Substitutions in a minibinder against a Dietzia CopG domain protein

A glycine, lacking any side chain, left an opening between an aspartate and a leucine on one helix of the target, a ribbon-helix-helix protein CopG domain-containing protein from Dietzia. An 81-residue minibinder was modelled against this surface. All structures and binding outcomes described here were predicted by computation, and none was measured.

Target sequence: MTFIGTDCNERHTMAVTVRLTDQRASELSTLTRRCDRTAVWVATQALLAAAHAHTTTPMPLADYLGRQKHTRRIFIELRGDALDLVDGLAIAHTVPGHAAPSRHTIVRAALARLVDSCGGAEAAAAHLGGFDADGAEGGERHDHAAAQN

Starting binder sequence: QELSPEKLIRLYRIRRSVYERGKGKGGGFITKEEVKKIFAEEKEEIKEIMKEKKTSPEEQEEFLKQFDNLYEEFISKFPKK

Backbone model:
Amino acid sequence: MTFIGTDCNERHTMAVTVRLTDQRASELSTLTRRCDRTAVWVATQALLAAAHAHTTTPMPLADYLGRQKHTRRIFIELRGDALDLVDGLAIAHTVPGHAAPSRHTIVRAALARLVDSCGGAEAAAAHLGGFDADGAEGGERHDHAAAQN
Amino acid sequence: QELSPEKLIRLYRIRRSVYERGKGKGGGFITKEEVKKIFAEEKEEIKEIMKEKKTSPEEQEEFLKQFDNLYEEFISKFPKK
């Protein structure tokens, strides 16, 4: 569930077409599949992580803003709090006298940064989903906890 | 000290809000005095919110530090006297 969207029923949404390399698209696919979450949820987590890293600088978003050959497109509908993050990050990375980075650039960079900072798509998925990086196979289906509740 | 997601988002919301005001309807530029006023008002509101929510002293200090850094970021864009 989206931590960002728990408070209100804001109707502020913005559709963003995010262009990715084949590699980054494959990584996003891994994240959505392994976490059982939508692309918008994953993108939101990436934006939160980038926002936090901006204040601590362990792997800055700025290193990911460069142009790349992107061949894949995904459609992400950002909501209220995620829009504040993406626009705020764009403003924070605006070179004086130049236009702010586009929303698509910020989302693309945040996704790439998230994956790299975790050490790969499987590690990022484990981090976001709260499971082991090697993928917990089916064990949770019939674990001892099923005897409760 | 790590900020809660709620407080982190608020800093970015302030950044966006000040930027939008700087683009000004009618083509006007935001002035240094307007930035100071906005940040002063936001700072008082945030202090009240943190008091109401009983935010820990450590998190309050971290938030206000980042708030002041954001203020300096905007102020630095104006010419010196």

The binder's first helix lay across that glycine, Gly88, with nonpolar target residues such as Leu85 and Ile91 and the acidic Asp81, Asp84 and Asp87 close by. Each candidate carried one or more binder substitutions and was compared with the reference, the best design up to that point.

1. Y12R, R16G and Q66R together were predicted to diminish binding greatly. No reliable pose emerged. In the reference, Tyr12 had covered the target's Ala51, Leu85, Gly88 and Leu89, Arg16 had formed salt bridges with its Asp84 and Asp87, and Gln66 had made no stable contact. Burying a charge and losing the bridges were both plausible costs, but they could not be separated.

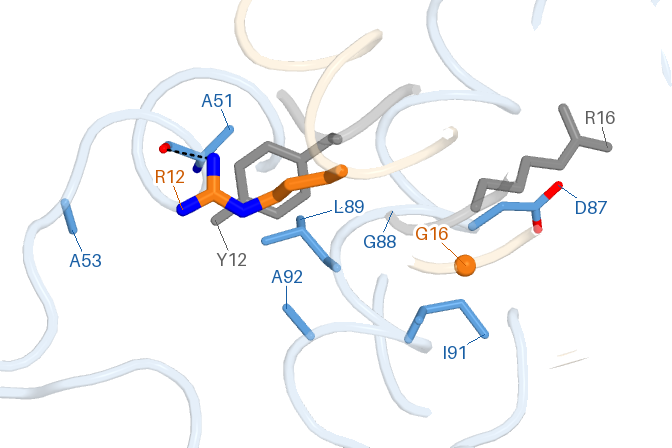
Y12R and R16G near target Ala51, Asp87, Gly88 and Leu89, with old side chains in gray, new ones in orange and target residues in blue. Here and below, any dashes link polar atoms that lie close in one sampled model; the text follows the consensus of the predictions, so the two can differ.

2. With P5W, predicted affinity was lower. Pro5, at the start of the first helix, had rested against the target's Leu48. The candidate could not be placed with confidence, perhaps because the bulky indole did not fit there.

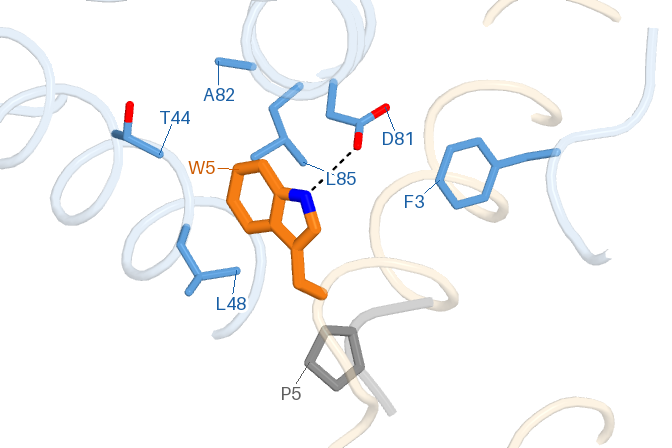
P5W near target Leu48, Asp81 and Leu85.

3. E2L left predicted affinity essentially unchanged, and the reference was retained. Glu2, in the N-terminal loop, had leaned on the target's His52, whereas leucine made no lasting contact. The glutamate had apparently contributed little.

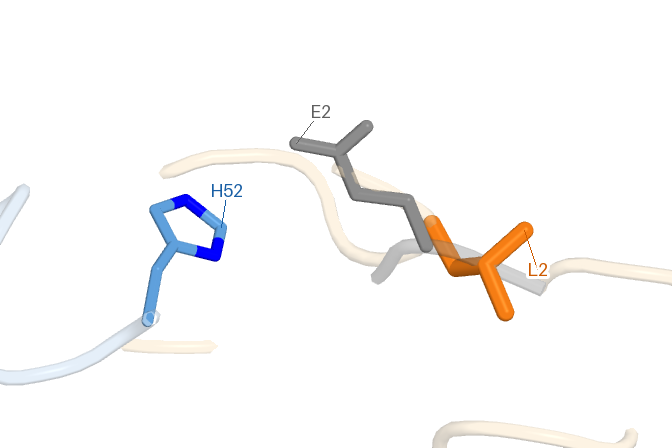
E2L beside target His52.

4. E2R was expected to enhance affinity, and this candidate became the reference. Arginine kept the packing against the target's His52 and added a hydrogen bond to it, the likeliest source of the gain. An unfavorable approach between binder Arg16 and target Arg103 also disappeared, but it had done so with leucine too, without benefit.

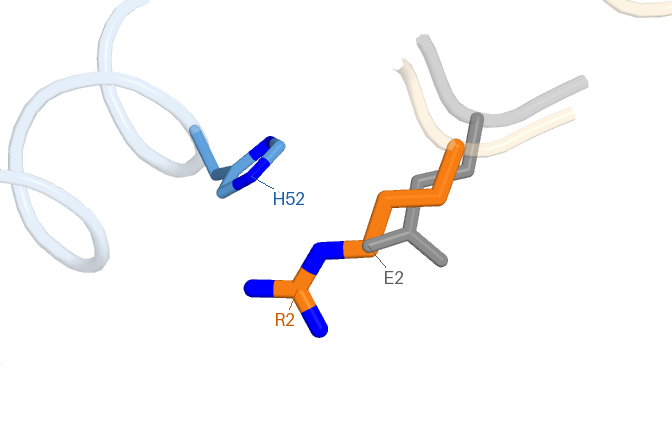
E2R beside target His52.

5. Y12F was predicted to stabilize the complex and was carried forward. Removing the hydroxyl cost a hydrogen bond to the backbone of target Ala51, but the ring kept its contacts with Ala51, Gly88 and Leu89 and added His54 and Leu85. It probably sat better in this largely nonpolar hollow without a polar tip. Elsewhere, binder Gln66 reached target Thr55, while Pro5 drew away from target Leu48.

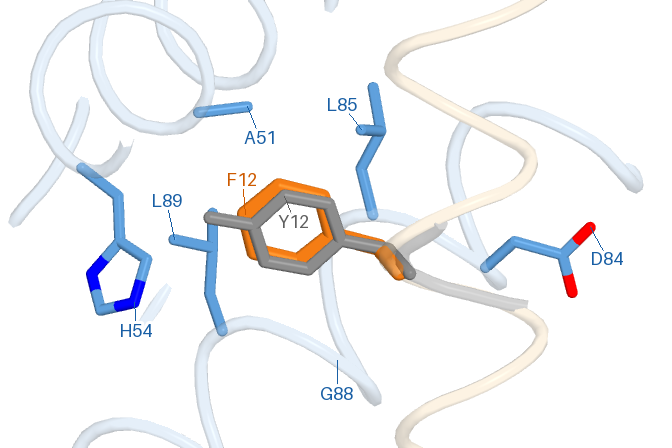
Y12F among target Ala51, His54, Leu85, Gly88 and Leu89.

6. R16L was expected to reduce affinity sharply. Arg16 had paired with the target's Asp84 and Asp87 and lain against Ile91; with leucine, no dependable pose was found. This single substitution suggested that a hydrophobic side chain could not replace a positive charge beside the two carboxylates.

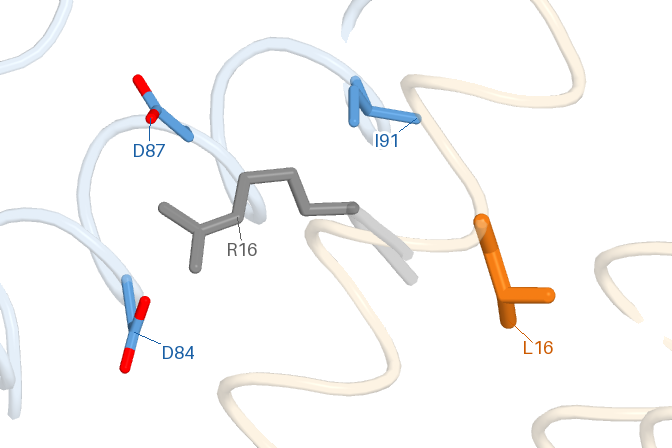
R16L, superposed on the earlier design's pose, with target Asp84, Asp87 and Ile91.

7. The combination of P5D, K7N and L8V was predicted to boost binding, and all three entered the reference. In a shifted pose, Asp5 packed against the target's Leu48, which proline had only grazed, and hydrogen-bonded to His52. Val8 covered target Ala51 and His52 as leucine had, and position 7 remained outside the interface. Binder Arg16 left target Ile91 and again neared Arg103. The new hydrogen bond may have helped, but no substitution was tested alone.

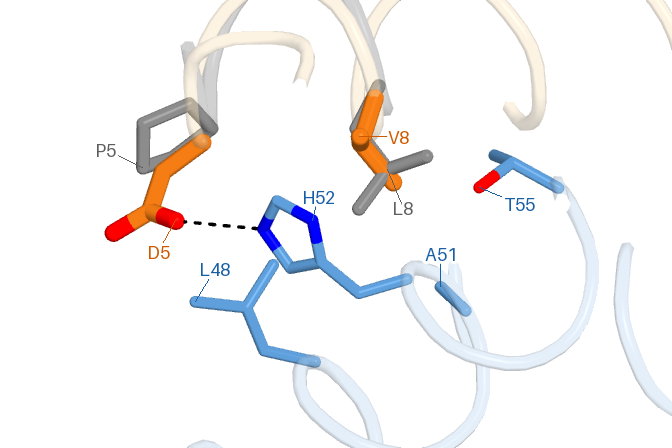
L8V and P5D with target Leu48, Ala51, His52 and Thr55.

8. L3F was expected to hurt binding. Leu3, in the N-terminal loop, had only brushed the target's His52 and Thr55. Phenylalanine settled on Thr55, while binder Gln66 lost its packing there, so the ring may have displaced a more useful partner. A new hydrogen bond from binder Gln1 to target His52 did not compensate.

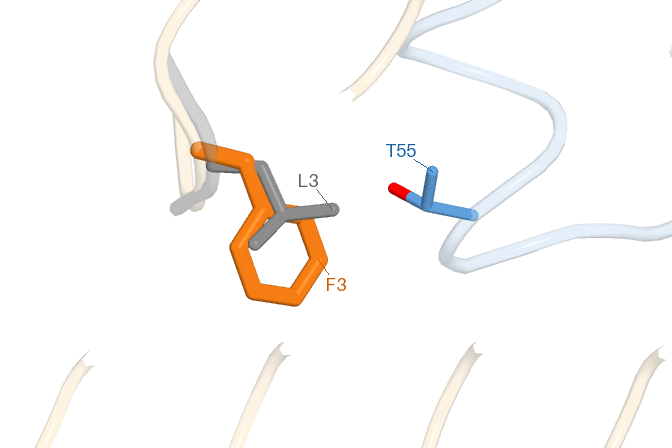
L3F beside target Thr55.

9. Predicted affinity was much lower with F12T, R16P and E34I. The pose moved, and Thr12 reached only the target's Leu85 and Gly88, giving up Ala51, His54 and Leu89. Pro16 touched target Gly88 and Ile91 but could not replace the salt bridges, and proline tends to distort a helix. Position 34, in the second helix, stayed clear of the target. The first two substitutions were the likelier causes, in unknown proportion.

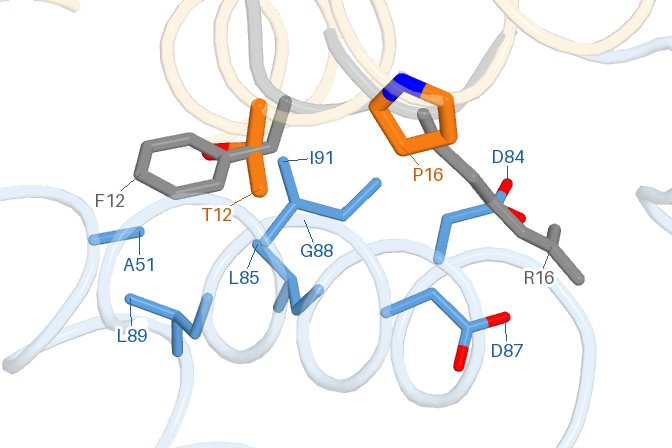
F12T and R16P with target Ala51, Asp84, Leu85, Asp87, Gly88 and Ile91.

10. S4L was predicted to destabilize the complex. Both residues made only glancing contact with the target's His52, so the interface offered no explanation. Serine just before a helix often caps its N-terminus, a role leucine cannot fill.

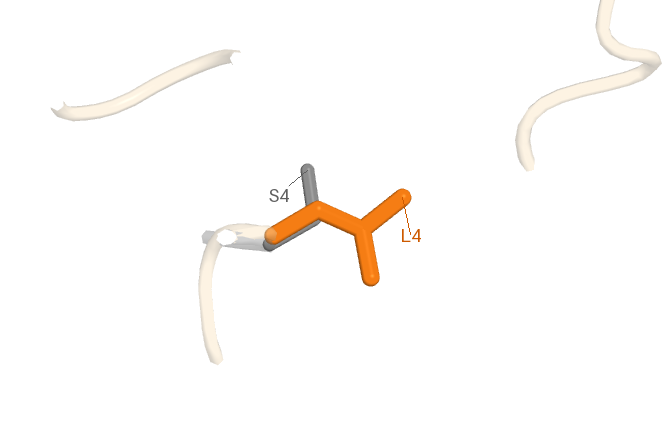
S4L, with no target residue close enough to be drawn.

11. R15G, E52A and Q66L were together expected to reduce affinity substantially. Gly15 gave up the arginine's packing on target Gly88 and Ala92 and scarcely reached Ile91. Leu66, in the third helix, still touched target Thr55 but lost the hydrogen bond to its backbone, and binder position 52 made no contact in either form. As the pose shifted, Phe12 left target Leu85, although binder Glu73 and Phe74 gained contacts. Glycine may also have loosened the first helix, but no single cause was isolated.

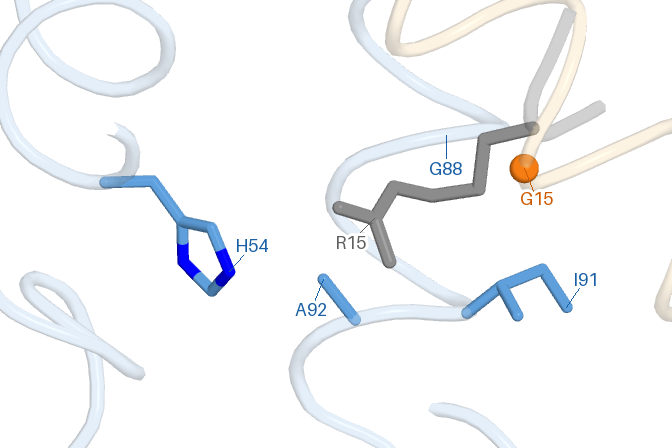
R15G near target His54, Gly88, Ile91 and Ala92.

12. V18F was expected to help binding and joined the reference. Neither residue at this first-helix position held a steady contact with the target, though binder Gln1 now packed against and hydrogen-bonded to target His52. Any benefit was presumably indirect, perhaps through packing within the binder.

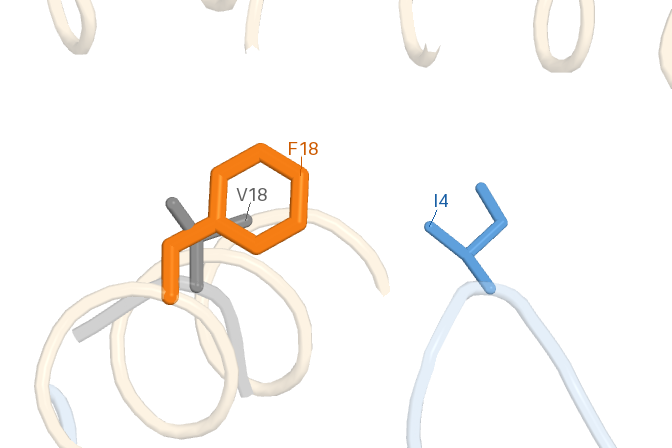
V18F with target Ile4.

13. G24K gave a lower predicted affinity. This loop position lay away from the interface before and after, but binder Gln1 lost its hydrogen bond to target His52. The loop may have needed a backbone conformation that glycine adopts more easily.

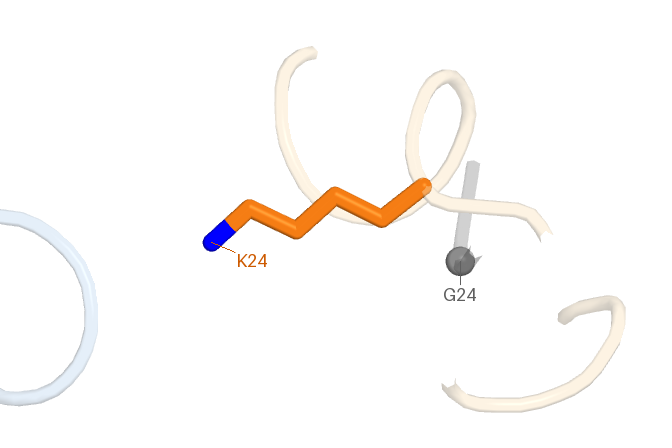
G24K, with the old binder superposed on the new pose and no target residue close enough to be drawn.

14. I9A was predicted to diminish binding. Ile9 had spanned the target's Leu48, Asp81 and Leu85, and alanine kept only the last two. A methyl group was probably too short to cover the hydrophobic surface formed by the two leucines.

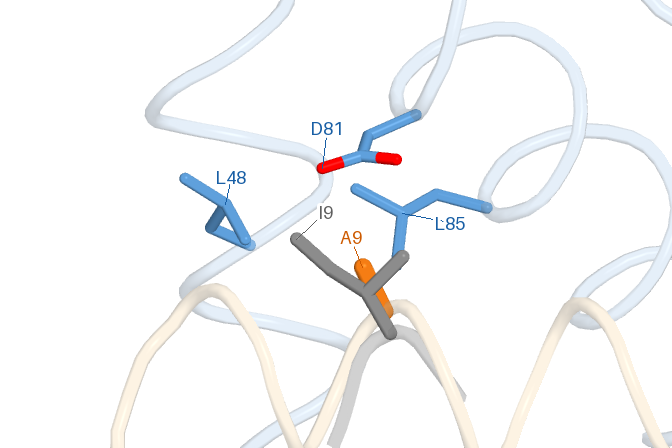
I9A with target Leu48, Asp81 and Leu85.

15. For E48K, predicted affinity was lower. Neither glutamate nor lysine at this second-helix position engaged the target, and the contacts did not account for the result.

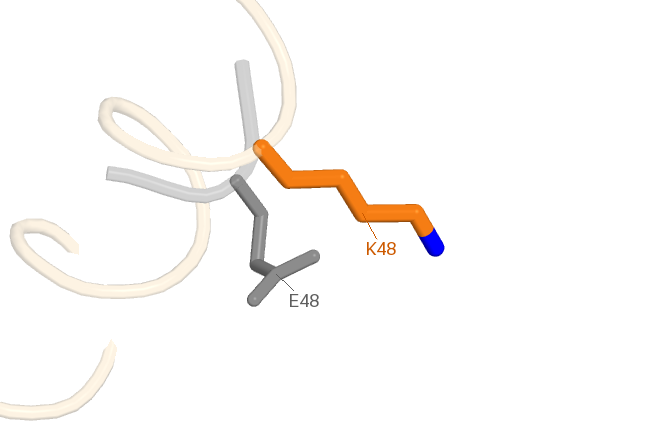
E48K, with no target residue close enough to be drawn.

16. F12Y was predicted to destabilize the complex markedly. The restored tyrosine packed on target Ala51, Leu85, Gly88 and Leu89, but lost His54 and did not recover its earlier backbone hydrogen bond. The pose shifted, parting binder Gln1 from target His52 and breaking the bond between binder Arg15 and target His54. As in candidate 5, the hollow appeared to prefer a ring without the hydroxyl.

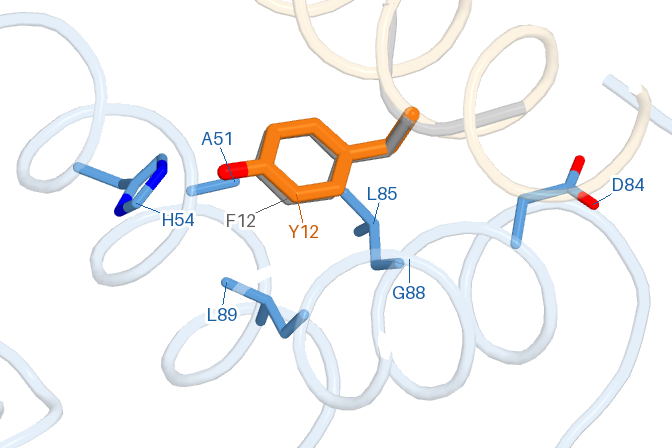
F12Y among target Ala51, His54, Leu85, Gly88 and Leu89.

17. R13N was expected to reduce affinity. Arg13 had formed salt bridges with the target's Asp81 and Asp84. Asparagine instead hydrogen-bonded to target Asp84 and the backbone of Gly5, but these neutral interactions seemed a poor exchange for charge pairing on so acidic a surface.

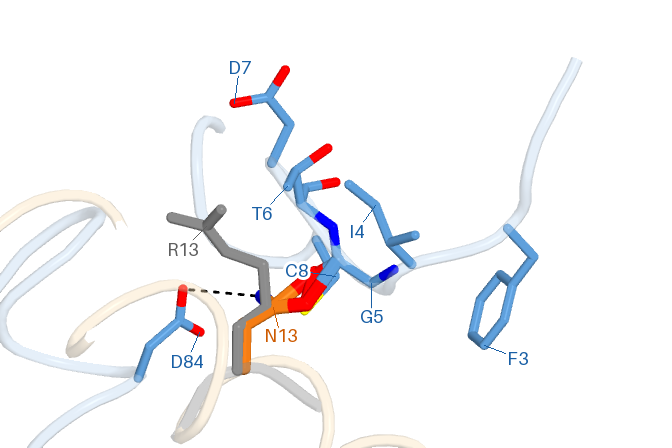
R13N with target Gly5, Asp84 and neighboring residues.

18. S17L was expected to hurt binding. Ser17, in the first helix, had just skimmed target Ile4, whereas leucine packed against Phe3 and Asp7. Binder Phe18, Glu42 and Glu45 also gained contacts with the target's N-terminal loop, while Gln1 lost its hydrogen bond to target His52. Holding a probably flexible segment may have cost more than the added contacts returned.

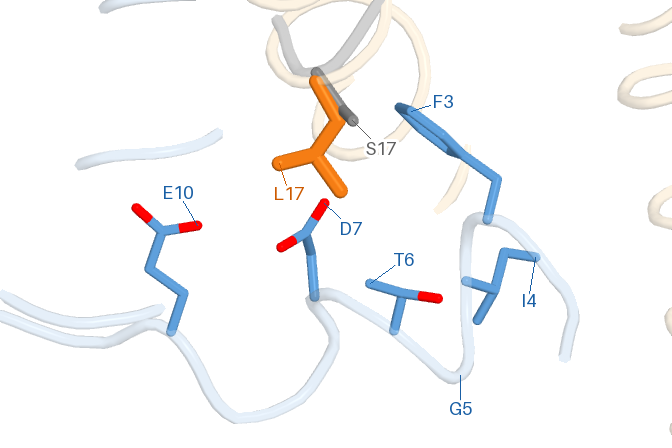
S17L near target Phe3, Ile4 and Asp7.

19. R15Q made little difference to predicted affinity and was not adopted. Arg15 had hydrogen-bonded to target His54 and packed on Gly88, Ile91 and Ala92; glutamine retained only Ile91. In the shifted pose, binder Glu73 took over the bond to His54, which may have offset the loss. Arginine itself therefore seemed dispensable here.

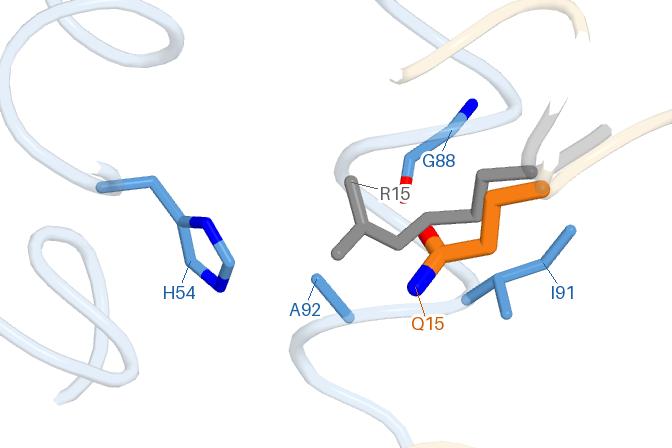
R15Q near target His54, Gly88, Ile91 and Ala92.

The best design overall was candidate 12, which carried E2R, P5D, K7N, L8V, Y12F and V18F. Its predicted affinity was far higher than that of the starting binder, and its interface was modelled with confidence.

Final binder sequence: QRLSDENVIRLFRIRRSFYERGKGKGGGFITKEEVKKIFAEEKEEIKEIMKEKKTSPEEQEEFLKQFDNLYEEFISKFPKK

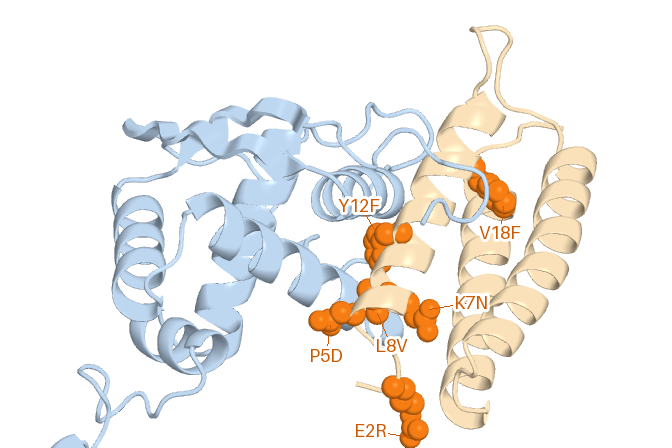
The final complex, with the target in pale blue, the binder in pale orange and side chains that differ from the start as orange spheres.

The predictions favored an interface carried by the binder's first helix. Its center was phenylalanine at position 12, lying over target Gly88 among Ala51, His54, Leu85 and Leu89. Position 9 needed enough hydrophobic bulk to reach target Leu48, and arginines at 13 and 16 suited the acidic strip of Asp81, Asp84 and Asp87. Position 15 accepted arginine or glutamine beside target Ile91. Hydrogen bonds to target His52 accompanied several gains, although the partner varied: in the final model Gln1 and Asp5 made them, and Arg2 no longer did.

The predictions disfavored a hydroxyl on the ring at position 12, neutral residues at 13 or 16, alanine at 9 and large hydrophobic replacements at 3 to 5. Extra contacts with the target's N-terminal loop brought no predicted gain, and substitutions at binder Gly24 and Glu48 showed that even positions away from the interface could lower predicted affinity.